# Minibinder design against Chlamydia muridarum tRNA pseudouridine synthase B

The target is tRNA pseudouridine synthase B from Chlamydia muridarum.

Target sequence: MELATEPIEGVLLVDKPQGRTSFSLIRSLVRLIGVKKIGHAGTLDPFATGVMVMLIGRKFTRLSDIMLFEDKEYSAVAHLGTTTDTYDCDGKIVGRSKKVPTMEEVLECTSYFQGEIQQVPPMFSAKKVQGKKLYEYARQGLSIERSFATVRVDLRLIKYEYPRLHFVVKCSKGTYIRSIAHELGNMLGCGAYLEELRRLRSGNFSIDQCIDGNHLDEPGFDVFPHLRDANGLILQPTPVL

Starting binder sequence: MWEILDEKEEEPFLSPGGEVVIVVMGDPKRAIKILRELIPYYKKIGNRHLLMLAKALLRRAQQ

Predicted starting complex, target first:
Amino acid sequence: MELATEPIEGVLLVDKPQGRTSFSLIRSLVRLIGVKKIGHAGTLDPFATGVMVMLIGRKFTRLSDIMLFEDKEYSAVAHLGTTTDTYDCDGKIVGRSKKVPTMEEVLECTSYFQGEIQQVPPMFSAKKVQGKKLYEYARQGLSIERSFATVRVDLRLIKYEYPRLHFVVKCSKGTYIRSIAHELGNMLGCGAYLEELRRLRSGNFSIDQCIDGNHLDEPGFDVFPHLRDANGLILQPTPVL
Amino acid sequence: MWEILDEKEEEPFLSPGGEVVIVVMGDPKRAIKILRELIPYYKKIGNRHLLMLAKALLRRAQQ
Repeated sequence: MELATEPIEGVLLVDKPQGRTSFSLIRSLVRLIGVKKIGHAGTLDPFATGVMVMLIGRKFTRLSDIMLFEDKEYSAVAHLGTTTDTYDCDGKIVGRSKKVPTMEEVLECTSYFQGEIQQVPPMFSAKKVQGKKLYEYARQGLSIERSFATVRVDLRLIKYEYPRLHFVVKCSKGTYIRSIAHELGNMLGCGAYLEELRRLRSGNFSIDQCIDGNHLDEPGFDVFPHLRDANGLILQPTPVL
Repeated sequence: MWEILDEKEEEPFLSPGGEVVIVVMGDPKRAIKILRELIPYYKKIGNRHLLMLAKALLRRAQQ
């Protein structure tokens, strides 16, 4: 039986498990269905979980940029009282505070993440730091790499139990949730890093439509019933046997 | 009480000229000067997000 000879084309929505690189999951899919190339609409860091949009076949892989630019929704947990150099749990600790913010302070500070805000990507801060930082104000070439991007955010508080601050954020392309966690910590006066991140939605694709990413490592797992069109509708019904 | 373990902490802010200004939290005297100049600007233009961030870092730098 040669299942790999059937044309397999569509969108496959996968819930990335924690700890896997996005590309290791893509390689599992390539191995599983025997195709030469899989596209995607945005990766997730190893510590993150949630929606990965896999694009199978030329008709679908050409949509990668359009789908990458769609808005996103994330569930996130900031860890208050500690800062890291990367702004997330994978970084080195660079600061600590014993201040425990009140619920009233948390509610006020989260209210500043509504609508348009300006961000500098965290990679620019970490990678562009030079030894004589006080003199960087005059560096013309670095200003291009440190420009602010305008993004749109809608942050909703879910739960606060110190040191954990759980929120959901809808955001436009190019938004860095690590930066939001870092800025929340600064506004609260205690510091924070991003401890957990889960992508709940990418454009019209939601986590409820995802298969468990661990299935891609099961020999003979059938992806065919799970293939969707560009709008998220199932392409082919499960065969009756 | 804030314990700094790495004095190279940088916080970027939008300046009135449209350039990025870097506030170095390990140099509190310089940080205070910059933040005191930025706060009136953010009040004037109505940038609530950067205003609150700048105020919070100013309080930190004065400790």

All structures here are computer-generated, and every effect on binding is predicted from them rather than measured.

## 1. W2Y and H49R

In the starting binder, loop residue W2 rests on target G189, C190 and G191. H49, in helix 2, touches target F113, I117 and M187 and hydrogen-bonds to E183. Should both swaps be made, recognition of the target is predicted to improve, so this candidate becomes the current lead.

Y2 hydrogen-bonds to target T83. R49 forms a salt bridge with target E183, hydrogen-bonds to the Q118 backbone and adds packing on Y112. Arginine probably suits this site because its long stem covers nonpolar surface while its charged tip reaches polar partners, though either swap could supply the gain.

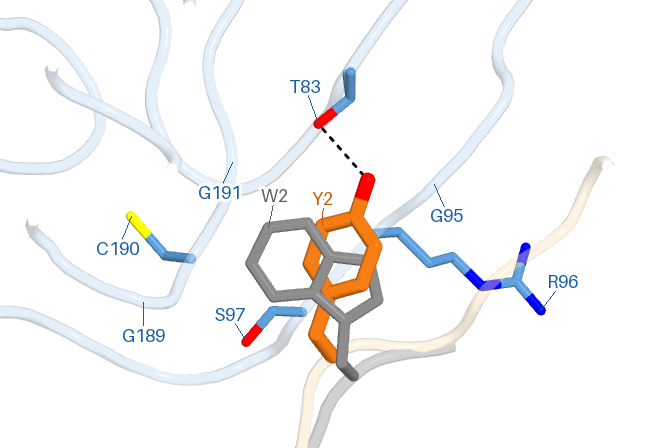
W2Y beside target T83, G95 and C190, with the old side chain gray, the new one orange and target residues blue. Each close-up shows one of several predicted models, with close polar atoms joined by dashes; only those that persist from model to model count as bonds in the text.

## 2. E3L, L14I, R49M and L53W

Binder E3 pairs its backbone with target R96, and L14, in strand 1, touches target F148. In helix 2, R49 holds the salt bridge and L53 lies against target E183, N186 and M187. The predicted outcome for engagement of the target is a large loss, and the lead stays.

The binder cannot be placed reliably. Methionine lacks the charge to pair with target E183, and tryptophan may crowd the same patch.

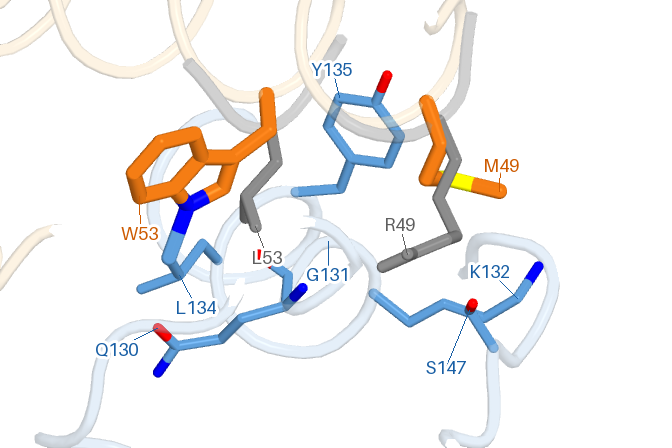
R49M and L53W near target K132, L134 and Y135, with the old binder overlaid on the new pose.

## 3. I4L, E9Y, L14I and M52F

In the binder's loop, I4 grazes target V94 and E9 packs against it. L14 touches target F148, and M52, in helix 2, meets target Y112 and M187. The modelled complex bearing these swaps is likely tighter than with the current lead, and all four carry forward.

Y9 spreads over target T83, V94 and H182, F52 extends to target E108 and C109, and I14 adds target Q118. L4 remains peripheral. Wider coverage by the aromatic rings plausibly helps, but neither is tested alone.

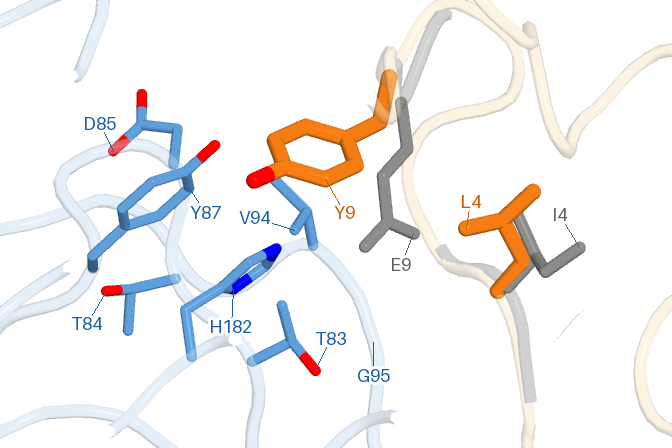
E9Y and I4L with target T83, V94, G95 and H182.

## 4. Y2W, Y9E, E11I and F52M

Binder Y2 hydrogen-bonds to target T83, and E11, in strand 1, to target H182 and N186. Y9 and F52 supply the ring contacts just described. Our model suggests that these swaps hinder recognition, so none is kept.

W2 bonds to the target G189 backbone instead of T83. E9 bonds to target T83 but leaves H182, and I11 only brushes target H182 and N186. M52 keeps the same neighbors as F52. Thinner coverage of target H182 may contribute, as may the change at binder position 2.

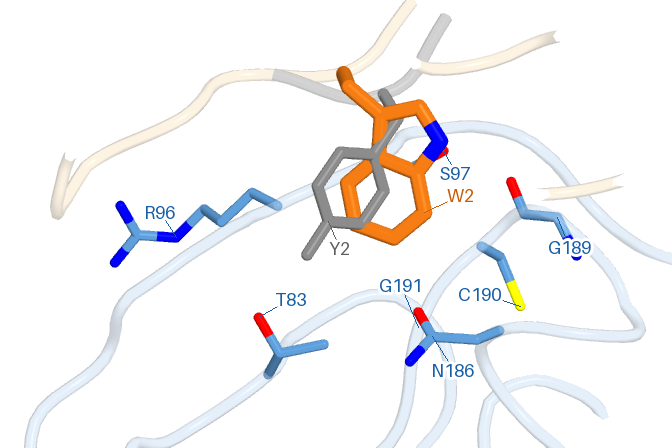
Y2W with target T83, S97, G189 and C190.

## 5. E3V, R49Y, L50M and F52M

In the current lead, E3 and R49 form salt bridges with target R96 and E183, respectively. L50 skims target E183, and F52 covers the target patch around Y112. In our computational screen, this candidate is predicted to weaken binding greatly, and it is dropped.

No dependable pose emerges, so contacts cannot explain the result. The new side chains cannot form those salt bridges, which is one possible cause.

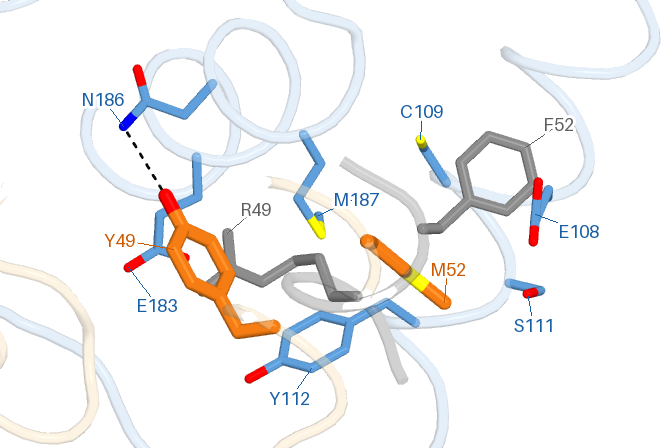
R49Y and F52M near target Y112, E183 and M187, with the old binder overlaid on the new pose.

## 6. Y2W and Y9L

Both binder tyrosines contact target T83, and Y9 also lies on target V94 and H182. Should both be replaced, recognition is expected to deteriorate. The lead keeps its tyrosines.

W2 again trades the target T83 hydrogen bond for one to the G189 backbone, and L9 falls short of target H182. This loop seems to benefit from tyrosine's reach and hydroxyl group, although the two effects are not separated.

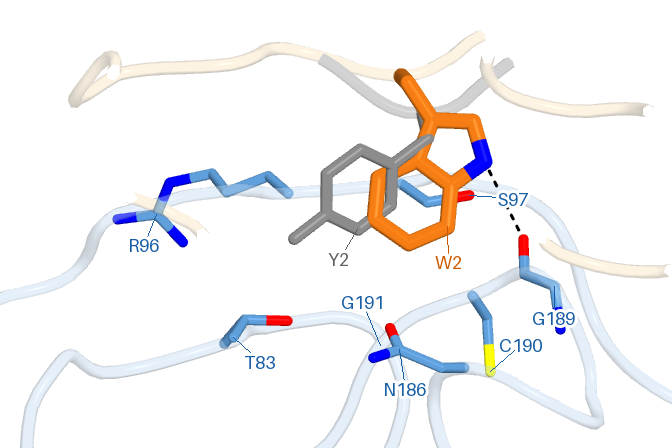
Y2W with target T83, G189, C190 and G191.

## 7. L4R and E11T

Binder L4 lightly touches target V94 and G95, while E11 hydrogen-bonds to target H182 and N186. The computed outcome for engagement is a large loss, leaving the lead unchanged.

R4 finds no stable partner, and the shorter T11 keeps only the bond to target N186. Binder Y2 also loses target T83, G95 and C190, while Y9 gains target N186. The loop may be disturbed, but these contacts do not clearly explain so large a drop.

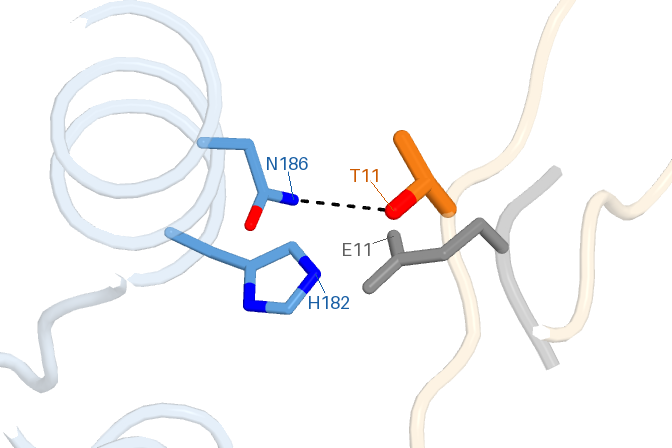
E11T with target H182 and N186.

## 8. G18Y and R49K

Binder G18, in strand 2, just reaches target F148, and R49 links target E183 to the Q118 backbone. The modelled complex is likely far looser than with the current lead, so both swaps are discarded.

The binder's placement is uncertain. Lysine preserves the charge but may not reproduce the hydrogen bonding of arginine's broad tip. Replacing glycine with a bulky ring could also strain the binder.

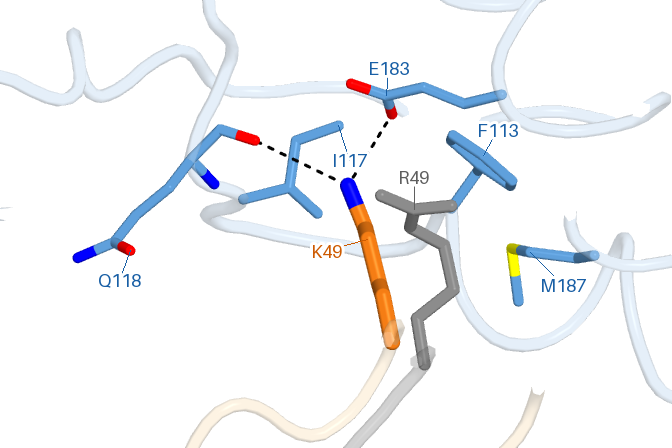
R49K near target F113, Q118 and E183, with the old binder overlaid on the new pose.

## 9. V20I and F52M

Binder V20, in strand 2, sits against target V120, R146 and S147. F52 covers target E108, C109, Y112 and M187. Our model suggests that this pair hinders recognition, and the lead stands.

I20 adds target F148, but M52 gives up target E108 and C109. Flexible methionine probably covers this patch less consistently than a rigid ring, though a cost from I20 cannot be excluded.

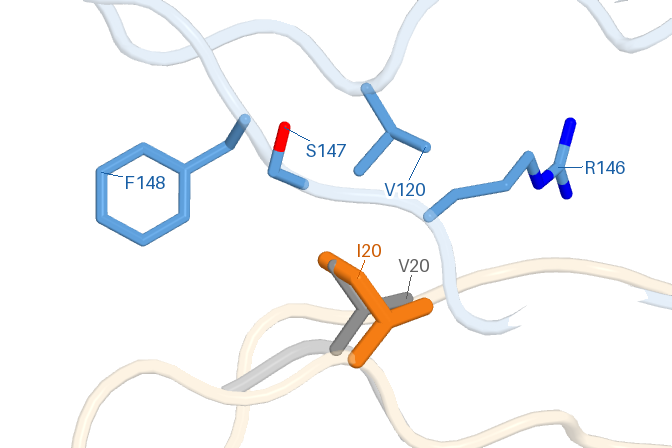
V20I with target V120, R146, S147 and F148.

## 10. P12M and R49F

Binder P12, in strand 1, rests on target V120, while R49 bonds to target Q118 and E183. In our screen, these swaps are predicted to weaken binding sharply, and neither carries forward.

M12 reaches farther, to target M123 and L134. F49 preserves the packing but loses both the salt bridge and the backbone hydrogen bond. Extra nonpolar contact apparently cannot replace them, and removing proline may also loosen the strand.

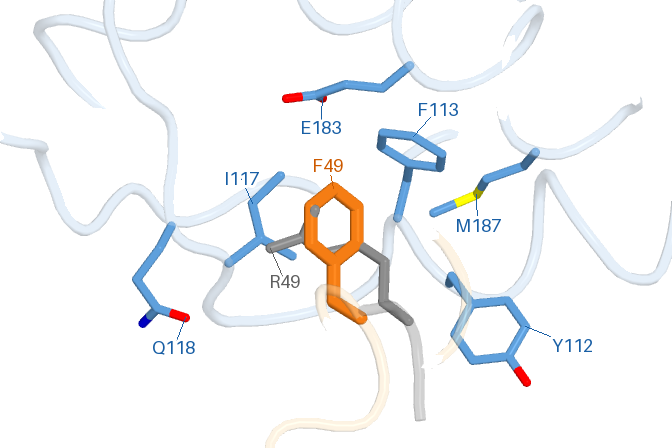
R49F with target Y112, F113, I117, Q118 and E183.

## 11. M1Q, Y2W, R49Y and F52M

Binder M1 grazes target R96, S97 and K98. Y2 bonds to target T83, R49 to target Q118 and E183, and F52 lies over target E108 and C109. Should these swaps be made, recognition is predicted to deteriorate, so the lead is retained.

Q1 stays marginal, W2 and Y49 pack without their predecessors' polar bonds, and M52 covers less surface. Any of these losses could contribute.

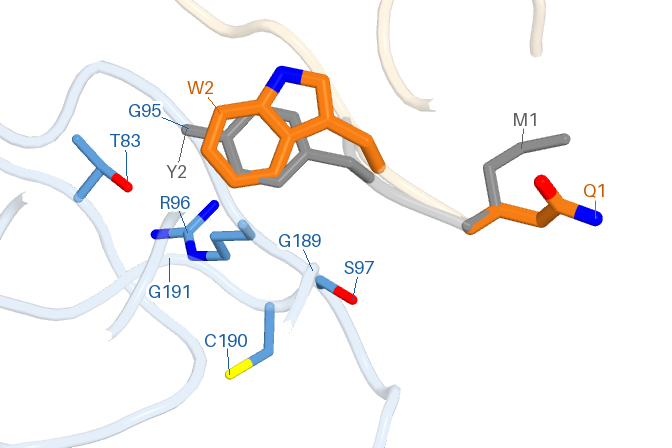
Y2W and M1Q with target T83, R96, S97 and C190.

## 12. M1Q, L5I and E11I

Binder M1 lies loosely by target S97. L5 pairs its backbone with target V94 and packs along V94 to R96, while E11 hydrogen-bonds to target H182 and N186. The predicted outcome for engagement is an improvement, making this candidate the current lead.

Q1 makes a backbone hydrogen bond with target S97, and I5 keeps leucine's contacts. I11 packs against target H182 without hydrogen bonding, while binder Y9 gains a bond to target N186, perhaps compensating. Beta-branched isoleucine may also favor an extended backbone, but no single swap can be credited.

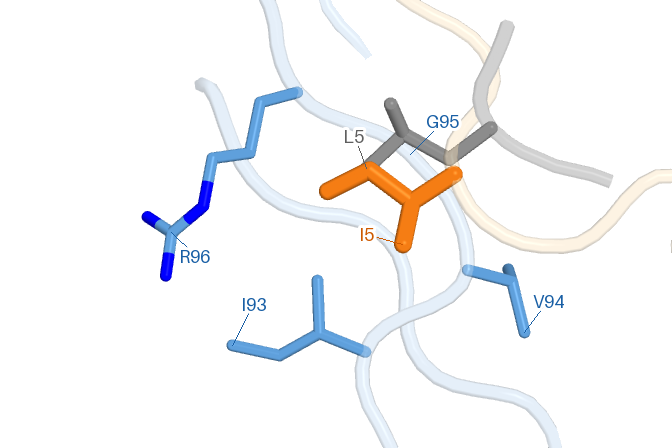
L5I with target I93, V94, G95 and R96.

## 13. I11Q and I14L

In the binder's strand 1, I11 touches target H182, and I14 touches target Q118, V120 and F148. The modelled complex is likely about as tight as with the current lead, which stays.

Q11 exchanges packing for a hydrogen bond to target N186, possibly an even trade, and L14 loses target V120. Binder Y2 moves from target T83, G95 and C190 to K98, suggesting that its T83 bond is not indispensable.

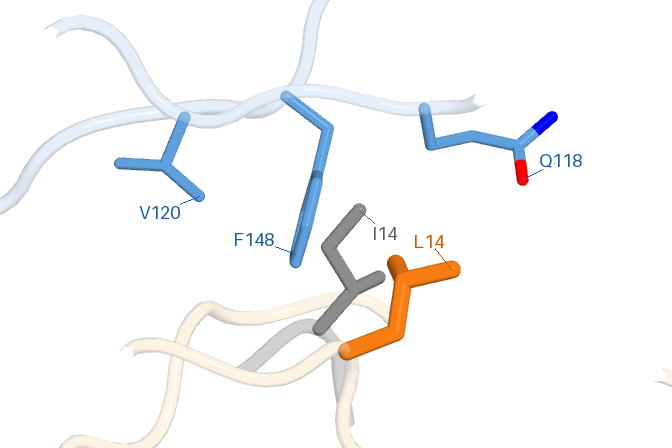
I14L with target Q118, V120 and F148.

## 14. Y2H, N47Q and R49F

Binder Y2 bonds to target T83, loop residue N47 brushes target Q118, and R49 bridges target Q118 and E183. Our model suggests that these swaps greatly hinder recognition, and they are set aside.

The binder shifts. H2 lies against target K98, Q47 remains peripheral, and F49 again packs without polar bonds. Binder E3 and I5 lose their backbone pairing with target R96 and V94. Disruption at both the loop and the helix probably underlies the loss.

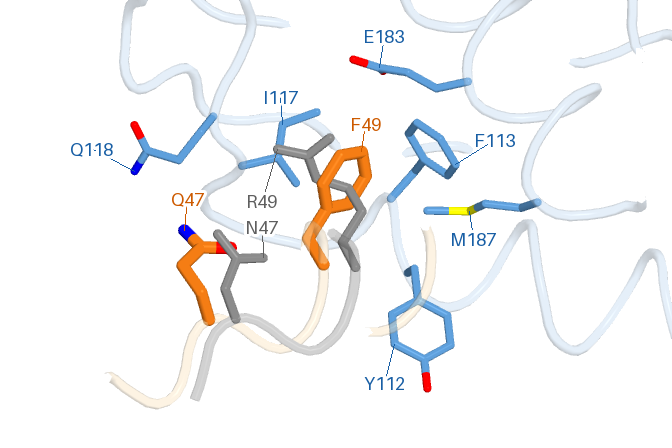
R49F and N47Q with target F113, I117, Q118 and E183.

## 15. E10R, I22Y, N47D and R49K

Binder E10 makes only glancing contact with target Y87 and M123, as does I22 with target Y135 and N47 with target Q118. R49 pairs with target E183. In our screen, this candidate is predicted to weaken binding severely, and the lead holds.

There is no trustworthy pose to interpret. Lysine may again be a poor substitute for arginine, but the other swaps alter charge and bulk too.

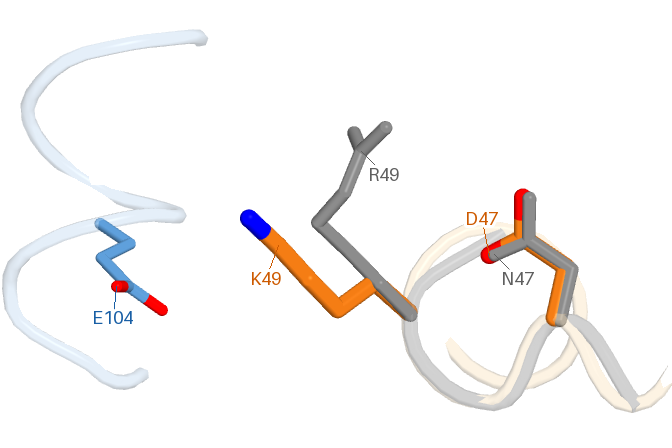
R49K and N47D near target E104, with the old binder overlaid on the new pose.

## 16. Y2I, G18L and R49L

Binder Y2 hydrogen-bonds to target T83, G18 sits at the edge of target F148, and R49 bonds to target Q118 and E183. Should these swaps be made, recognition is expected to deteriorate greatly, so none is adopted.

The model settles on no reliable arrangement. Aliphatic side chains cannot supply the polar bonds of Y2 and R49, which is a plausible cause, as is the loss of glycine.

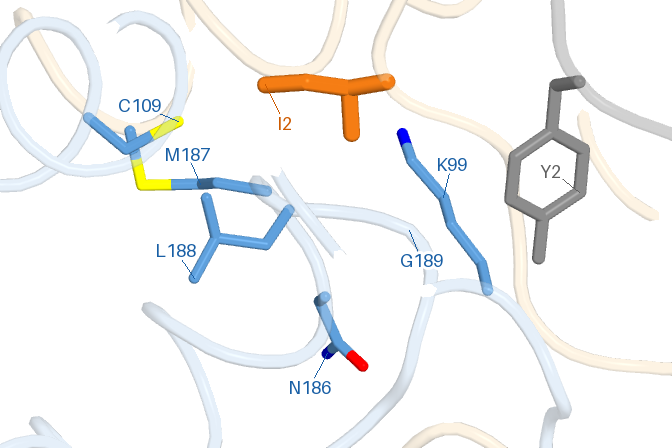
Y2I near target K99, M187, L188 and G189, with the old binder overlaid on the new pose.

## Final design and target preferences

Candidate 12 is the best overall, with far stronger predicted binding than the start and a confidently modelled interface. It carries M1Q, W2Y, I4L, L5I, E9Y, E11I, L14I, H49R and M52F.

Final binder sequence: QYELIDEKYEIPFISPGGEVVIVVMGDPKRAIKILRELIPYYKKIGNRRLLFLAKALLRRAQQ

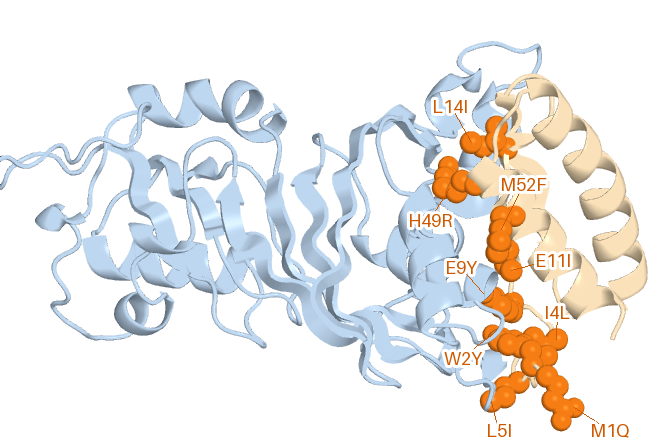
The final complex, with the target pale blue, the binder pale orange and side chains that differ from the start as orange spheres.

The predictions most consistently favor arginine at binder position 49, where it packs against target Y112, F113 and I117 while bonding to E183 and the Q118 backbone. Every candidate that replaces it, even with lysine, fares worse, though always alongside other swaps. Nearby, they favor phenylalanine at binder position 52, which joins L53 and A56 around target M187.

In the binder's opening loop, the predictions favor tyrosines at positions 2 and 9, which combine packing with hydrogen bonds to target T83, H182 and N186. They also favor keeping the backbone of binder residues 3, 5 and 6 paired with target R96 and V94. On the binder's strands, nonpolar P12, I14 and V20 cover target V120, while positions 11 and 14 appear to tolerate some variation.

The predictions argue against trading the polar bonds at binder position 49 for packing alone. More tentatively, they disfavor tryptophan at position 2, methionine at 52 and bulky replacements for G18.